Editing a nanobody against WhiB

The target was the transcriptional regulator WhiB from Propionibacteriales: MSNLPCRDEPDLFFAESPRLLEQAQGLCAACPVRDLCLAGALERREPHGVWGGKILVGGQVVEHKRGRGRPRKTDVA

The starting binder was this nanobody, numbered sequentially along its chain: DVQLQESGGGLVQAGGSLRLSCAASGSSLRDYAVGWWRQAPGKEREFVARINTKGTIKLADSVKGRFTISIDSAENTLALQMNRLKPEDTAVYYCFAHDLAAYWGQGTQVTVSS

Folding the sequences together gives this model.
């Protein structure tokens, strides 16, 4: 319980970047409190972050988050 | 379980310094992953700096070498020392704490004039 990945890397779990959020979701896959975490986050209507492997925006689960930025320059090279 | 109040924001010329402080009440900050995020008008929230529950510090690349994050456990405060400020640092800065829930301060405005 003391080794939860969201406590180690809060910058990842509360990021805006879709790539970083996908990494956070992967870390939640093995979390022993995954379902309880999601249920609590929905009850509290958490405005941001990955909770129980799901991305929340404005207190609601979204399938995935698209960043507002453009494709990275390296993606076209 | 924790209430966060930021202070220390204001107007400063480019190249100047500011020290933000985040006072916590209700719980000890040592039990939380803590940090600072910022948001400029019309932009997404941007990670600035954090101290995780193991005491490990991380700063965003855009502020490395200029900003320092620290925690004073005796005063139960989180600080962000901002040096060599640039106009691009203009934003509302939010104090953040995380355990099983997320807690955010109300924000303090930092404005860096050129």
């Amino acid at each position: 319980m003391s080794n939860l990945p969201c406590r180690d890397e809060p910058d990842l779990f509360f990021a805006e970047s879709p790539r970083l959020l996908e990494q956070a979701q992967g870390l939640c896959a093995a979390c022993p409190v995954r379902d309880l975490c999601l249920a609590g986050a929905l009850e509290r209507r958490e405005p941001h972050g990955v909770w129980g492997g799901k991305i929340l925006v404005g207190g609601q689960v979204v399938e995935h988050k698209r960043g507002r930025g453009r494709p990275r320059k390296t993606d076209v090279a | 379980d924790v209430q966060l109040q930021e202070s220390g924001g204001g107007l400063v010329q480019a190249g100047g310094s500011l020290r933000l402080s985040c006072a916590a009440s209700g719980s000890s900050l040592r039990d939380y992953a803590v940090g600072w995020w910022r948001q400029a008008p019309g932009k997404e929230r941007e990670f600035v700096a954090r101290i995780n529950t193991k005491g490990t510090i991380k700063l965003a690349d855009s502020v490395k070498g200029r900003f320092t994050i620290s925690i004073d456990s005796a005063e139960n405060t989180l600080a962000l020392q901002m040096n060599r400020l640039k106009p691009e640092d203009t934003a509302v800065y939010y104090c953040f704490a995380h355990d099983l829930a997320a807690y955010w301060g109300q924000g303090t405005q930092v404005t860096v004039s050129s």

Every structure and outcome here reflects how a prediction model saw the interface, and none was measured in a lab.

Trial 1 made two edits to the nanobody, Ser28 to Thr in CDR1 and His98 to Leu in CDR3. Ser28 had no lasting contact with WhiB, while His98 lay against the target's Cys6, Phe14 and Trp51. Predicted binding was essentially unchanged, so the starting design remained the incumbent, the best so far. Leu98 touched the same residues, suggesting that this greasy patch did not need histidine's polar ring.

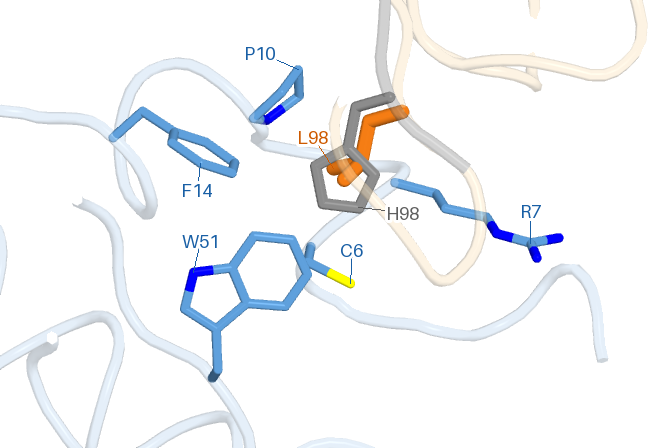
His98 to Leu, with the old side chain gray, the new one orange, and target residues including Cys6, Phe14 and Trp51 blue. These views use one predicted model apiece and draw its polar contacts as dashes; the text goes by what most predictions agree on, which may be fewer bonds.

Trial 2 changed Asp31 to Tyr in CDR1 and Ala101 to Gly in CDR3. Asp31 had only grazed the target's Arg7, and Ala101 had rested against its Arg44. The variant was far less likely to bind, by the model, which could not place it reliably. Glycine may have removed a useful methyl group and loosened the loop, or tyrosine may have been too bulky.

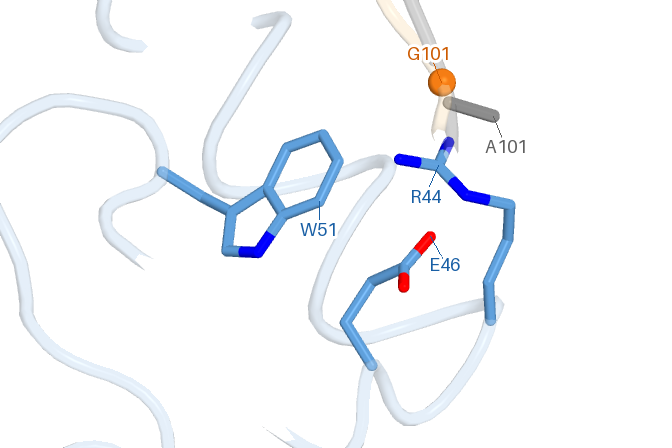
Ala101 to Gly, beside the target's Arg44, Glu46 and Trp51.

Trial 3 paired Asn52 to Ser in CDR2 with Phe96 to Trp in CDR3. Asn52 had touched WhiB's Asp8 and hydrogen bonded to its backbone, and Phe96 had covered the target's Pro10 and Phe14. The pair was predicted to impair binding severely, and no dependable complex emerged. Serine might have fallen short of that backbone, and tryptophan might have overfilled the space.

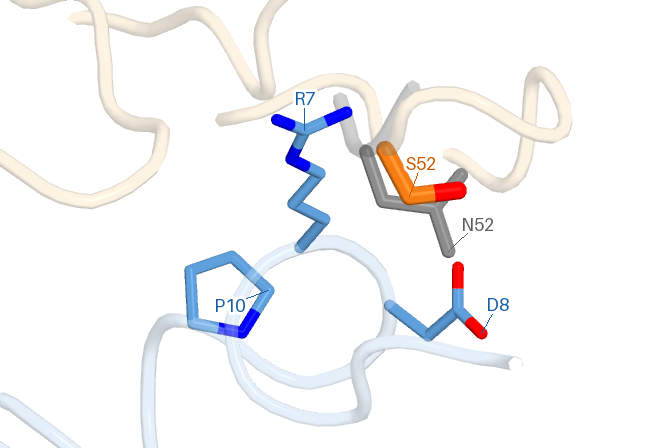
Asn52 to Ser, near the target's Arg7, Asp8 and Pro10.

In trial 4 the edits were Arg50 to Lys in CDR2 and Asp99 to Glu in CDR3. Arg50 had leaned on the target's Pro10 and formed a salt bridge with its Asp11, whereas Asp99 just brushed its Arg7. This design came out far behind in the prediction, with its position on WhiB unresolved. Both charges were preserved, so shape probably mattered: lysine lacks arginine's flat, multi-donor tip, and glutamate is longer than aspartate.

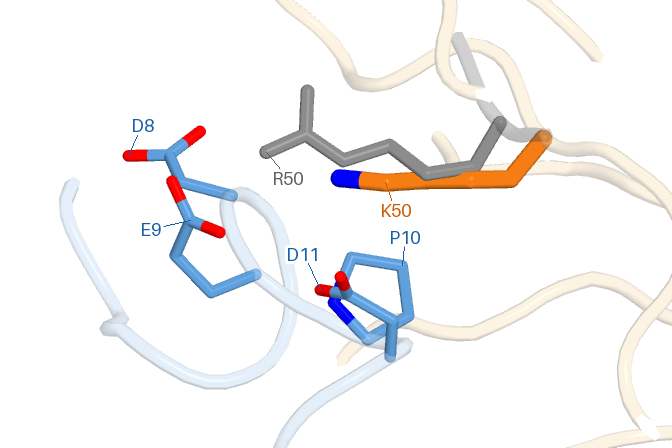
Arg50 to Lys, alongside the target's Asp8, Glu9, Pro10 and Asp11.

Trial 5 took Arg50 to Asn and Asn52 to Gly, replacing the CDR2 side chains that met WhiB's Pro10, Asp11 and Asp8. The edits were predicted to destabilize the complex greatly, and the model settled on no clear arrangement. Asparagine cannot form a salt bridge and glycine has no side chain to donate a hydrogen bond, so the loop probably lost its hold on this acidic stretch.

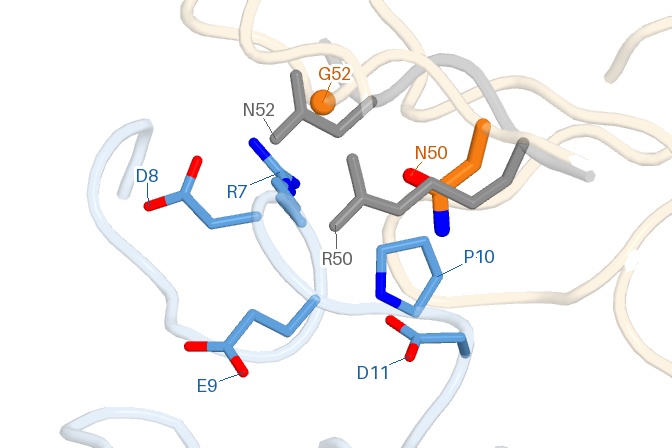
Arg50 to Asn and Asn52 to Gly, facing the target's Arg7 through Asp11.

Trial 6 made one edit, Asn52 to Asp, at the residue hydrogen bonded to the backbone of the target's Asp8. Binding became much less likely, by the model, and no trustworthy structure resulted. Aspartate has nearly the shape of asparagine, but it gives up the amide donor and would bring a negative charge up to Asp8. A need for that amide would fit the serine and glycine results too.

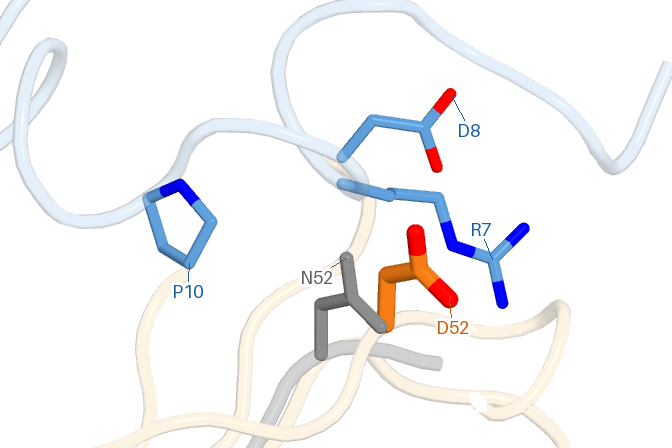
Asn52 to Asp, next to the target's Arg7, Asp8 and Pro10.

Trial 7 changed Leu100 to Phe in CDR3, where the binder's backbone had hydrogen bonded to WhiB's Arg44. The edit was predicted to improve binding, and this variant became the incumbent. Phe100 kept the same bond and added no steady contact, so the contacts did not explain the gain.

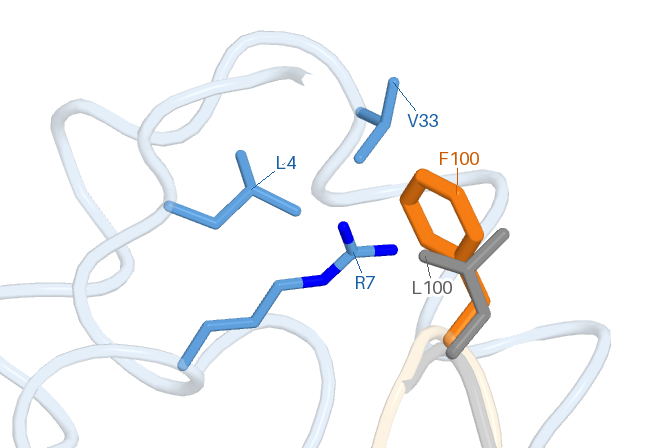
Leu100 to Phe, with the target's Leu4, Arg7 and Val33.

Trial 8 combined Thr53 to Asp in CDR2 with Ala102 to Ser in CDR3. Thr53 had touched the target's Arg7. Ala102 had nestled against the target's Phe14 and Trp51, with a backbone hydrogen bond to its Glu46. The pair came out ahead in the prediction, and both edits were carried forward. Asp53 formed a salt bridge with Arg7, though it also sat near the like-charged Asp8. Ser102 kept alanine's contacts and added a side-chain hydrogen bond to Glu46, and the binder's His98 now reached Arg7. Either new polar interaction could have accounted for the gain.

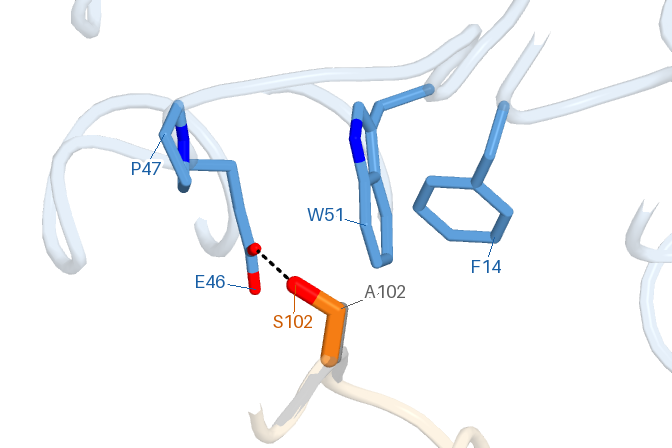
Ala102 to Ser, among the target's Phe14, Glu46, Pro47 and Trp51.

Trial 9 tried Ser28 to Thr alone, at a CDR1 position with no consistent target contact. The prediction hardly moved, and the incumbent stayed. Thr28 also made no lasting contact, which probably explained the indifference. A backbone hydrogen bond appeared between the binder's Asp53 and WhiB's Arg7, without evident benefit.

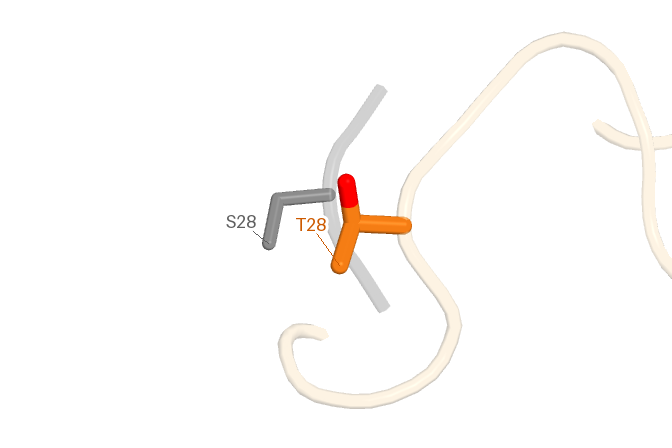
Ser28 to Thr, with no target residue close enough to be drawn.

Trial 10 changed Ser102 to Leu. The serine had fitted against the target's Phe14 and Trp51 while hydrogen bonding to its Glu46. Leucine was predicted to impair binding sharply, leaving the model unsure where the nanobody sat. Aromatic neighbors might seem to invite a hydrophobic side chain, but the space was probably too tight. Loss of the hydroxyl alone seemed an unlikely cause, since alanine had been accommodated.

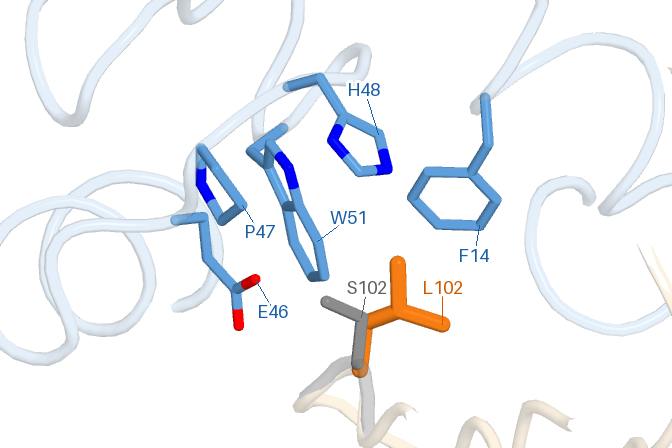
Ser102 to Leu, surrounded by the target's Phe14, Glu46, Pro47, His48 and Trp51.

Trial 11 made the CDR3 edits His98 to Phe and Ser102 to Phe. Both old residues had touched WhiB's Phe14 and Trp51, with His98 also meeting its Arg7 and Ser102 bonding to its Glu46. The design fell far behind in the prediction and had no well-defined binding position. Given the leucine result, crowding at position 102 was the likelier cause.

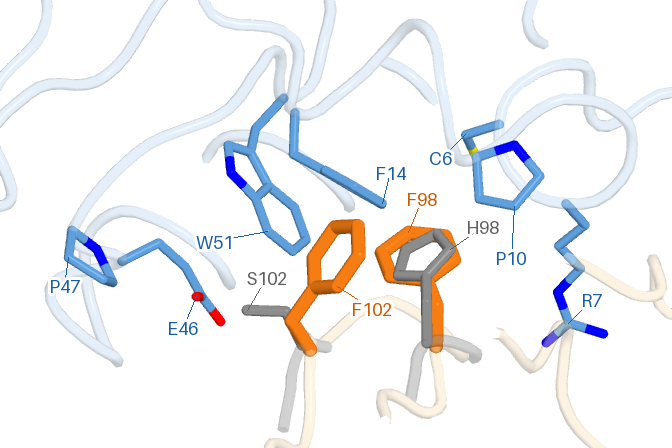
His98 to Phe and Ser102 to Phe, around the target's Cys6, Arg7, Phe14, Glu46 and Trp51.

Trial 12 paired Asp31 to Gly with His98 to Phe. In the incumbent, the backbone of Asp31 had hydrogen bonded to the target's Arg7, and His98 had lain against its Arg7, Phe14 and Trp51. This variant was more likely to bind, by the model, and took over as the incumbent. Gly31 made no steady contact, while Phe98 kept histidine's partners and also touched the target's Cys6. The backbone of the binder's Asp99 now bonded to Arg7, and its Trp104 reached Phe14. A nonpolar ring plausibly suited this patch, though glycine could also have helped by letting CDR1 relax.

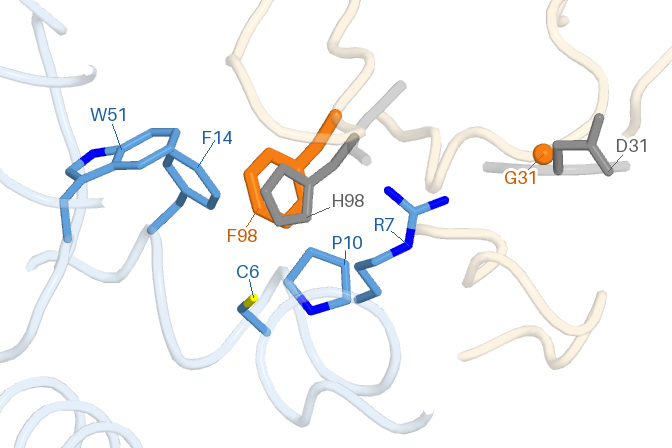
His98 to Phe and Asp31 to Gly, with the target's Cys6, Arg7, Pro10, Phe14 and Trp51.

Trial 13 changed Phe100 to Asp and Ser102 to Arg. Phe100 had made the backbone bond to WhiB's Arg44, and Ser102 had sat among its Phe14, Glu46 and Trp51. The edits were predicted to destabilize the complex badly, and no credible docking was found. Arginine could in principle have paired with Glu46, but its bulk probably ruled that out. The aspartate's share could not be separated.

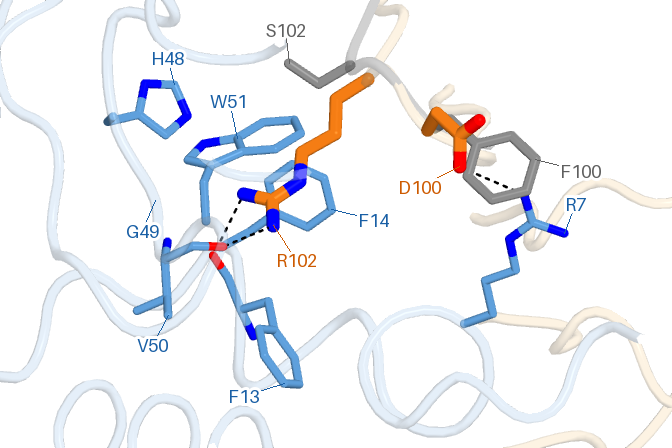
Phe100 to Asp and Ser102 to Arg, near the target's Arg7, Phe14, His48 and Trp51.

Trial 14 made Ala33 to Asp in CDR1 and returned Asp53 to Thr. Ala33 had touched the target's Pro10. Asp53 had lain against its Arg7 and close to its Asp8, though without a salt bridge in this incumbent. The variant came out well behind in the prediction, by a wide margin. Asp33 still met Pro10 and gained a salt bridge with Arg7, but Thr53 only skimmed Arg7. The binder's Phe96 lost Pro10, and its Asp99 lost the bond to Arg7. A charge beside the proline may have disturbed the packing more than the new bridge could repay, and the reversal at 53 may have added to the cost.

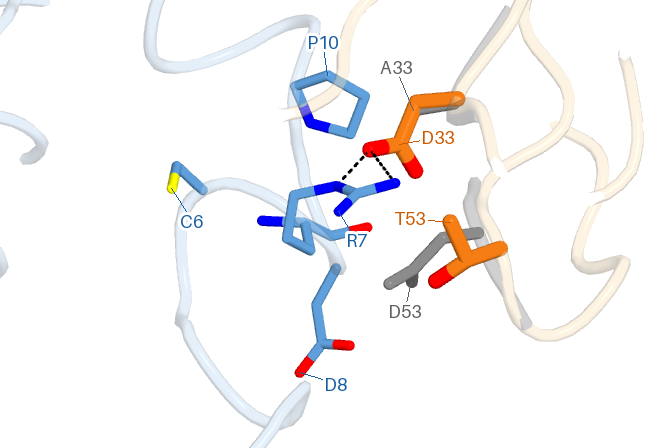
Ala33 to Asp and Asp53 to Thr, by the target's Cys6, Arg7, Asp8 and Pro10.

Trial 15 changed Ser102 to Thr, at the residue wedged against WhiB's Phe14 and Trp51 and bonded to its Glu46. The edit was predicted to impair binding, though less drastically than the larger replacements. Thr102 retained all of serine's contacts, but the binder's Trp104 no longer touched Phe14. Even one extra methyl group seemed enough to nudge the neighboring packing apart.

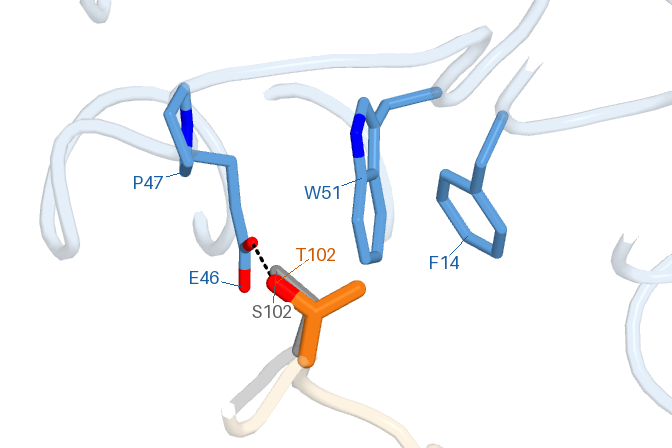
Ser102 to Thr, amid the target's Phe14, Glu46, Pro47 and Trp51.

Trial 16 combined Arg50 to Tyr with Phe96 to Met. Arg50 had touched the target's Pro10, formed a salt bridge with its Asp11 and bonded to the backbone of its Asp8. Phe96 had spanned the target's Pro10 and Phe14. The result was far less likely to bind, by the model. Tyr50 kept the backbone bond and lay along Glu9, Pro10 and Asp11, but without the salt bridge, and Met96 touched only Phe14. The binder's Ala33 also lost Pro10, and its Trp37 lost the target's Asp11 and Ala15. Removing both the charge and the phenyl ring apparently loosened the middle of the interface.

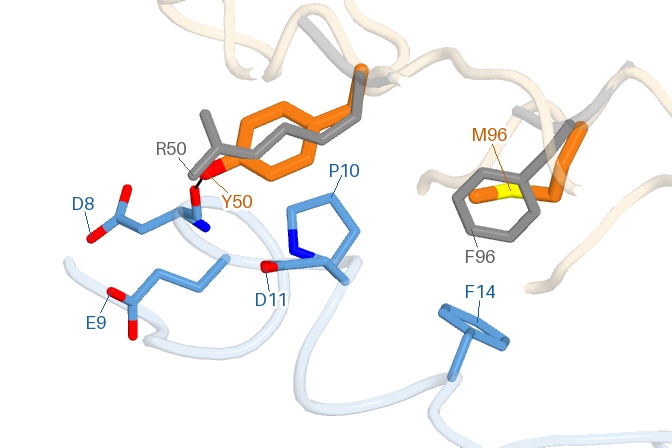
Arg50 to Tyr and Phe96 to Met, against the target's Asp8, Glu9, Pro10, Asp11 and Phe14.

Trial 17 changed Phe96 to Ile and Ala101 to Leu. The phenylalanine had covered WhiB's Pro10 and Phe14, and the alanine had abutted its Arg44. A large loss of binding was predicted, with no convincing placement of the nanobody. Branched isoleucine may have been a poor substitute for a flat ring, or leucine may have crowded Arg44.

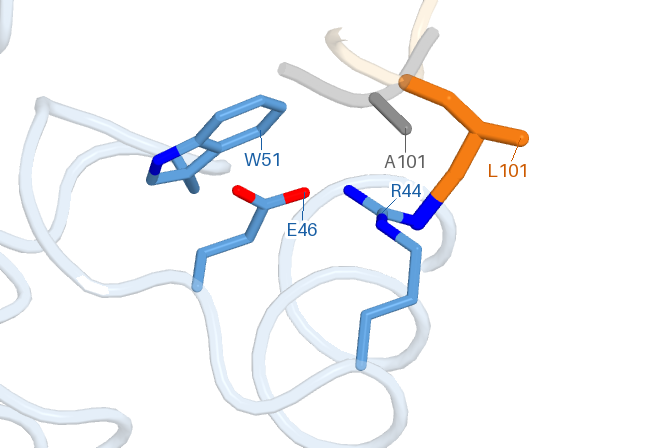
Ala101 to Leu, close to the target's Arg44, Glu46 and Trp51.

The best design overall was the incumbent from trial 12, carrying Asp31 to Gly, Thr53 to Asp, His98 to Phe, Leu100 to Phe and Ala102 to Ser. It came out far ahead of the start in the prediction, with a confidently modelled interface.

Its sequence was: DVQLQESGGGLVQAGGSLRLSCAASGSSLRGYAVGWWRQAPGKEREFVARINDKGTIKLADSVKGRFTISIDSAENTLALQMNRLKPEDTAVYYCFAFDFASYWGQGTQVTVSS

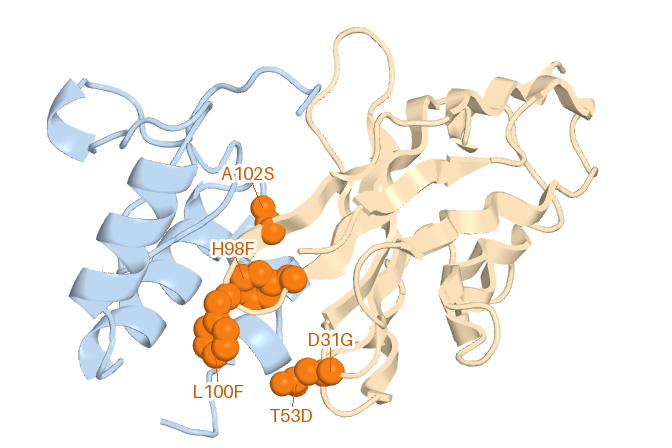
The whole final complex, with WhiB pale blue, the nanobody pale orange and the side chains that differ from the start as orange spheres.

The predictions favored nonpolar cover for WhiB's Cys6, Pro10, Phe14 and Trp51, supplied by the binder's Phe96 and Phe98 with Ala33 alongside. Position 102 needed to be small: serine fitted and bonded to the target's Glu46, alanine was tolerated, and every larger residue tried fell behind. Phenylalanine was preferred to leucine at 100, for reasons the contacts left open.

For the target's acidic Asp8 and Asp11, the predictions favored positive charges and hydrogen bond donors, namely the binder's Arg50, Asn52, Lys54 and Lys58, while Asp53 faced the target's Arg7. The framework's Trp37, Arg45, Phe47 and Trp104 completed the interface, although they and the lysines were never edited.

The clearest things to avoid, by the model, were bulk at 102 and a negative charge at 52. Every variant that replaced Arg50, Phe96 or Ala101, or put aspartate at 33, also fared far worse. Those edits always came in pairs, so leaving these positions alone was the cautious reading of the predictions.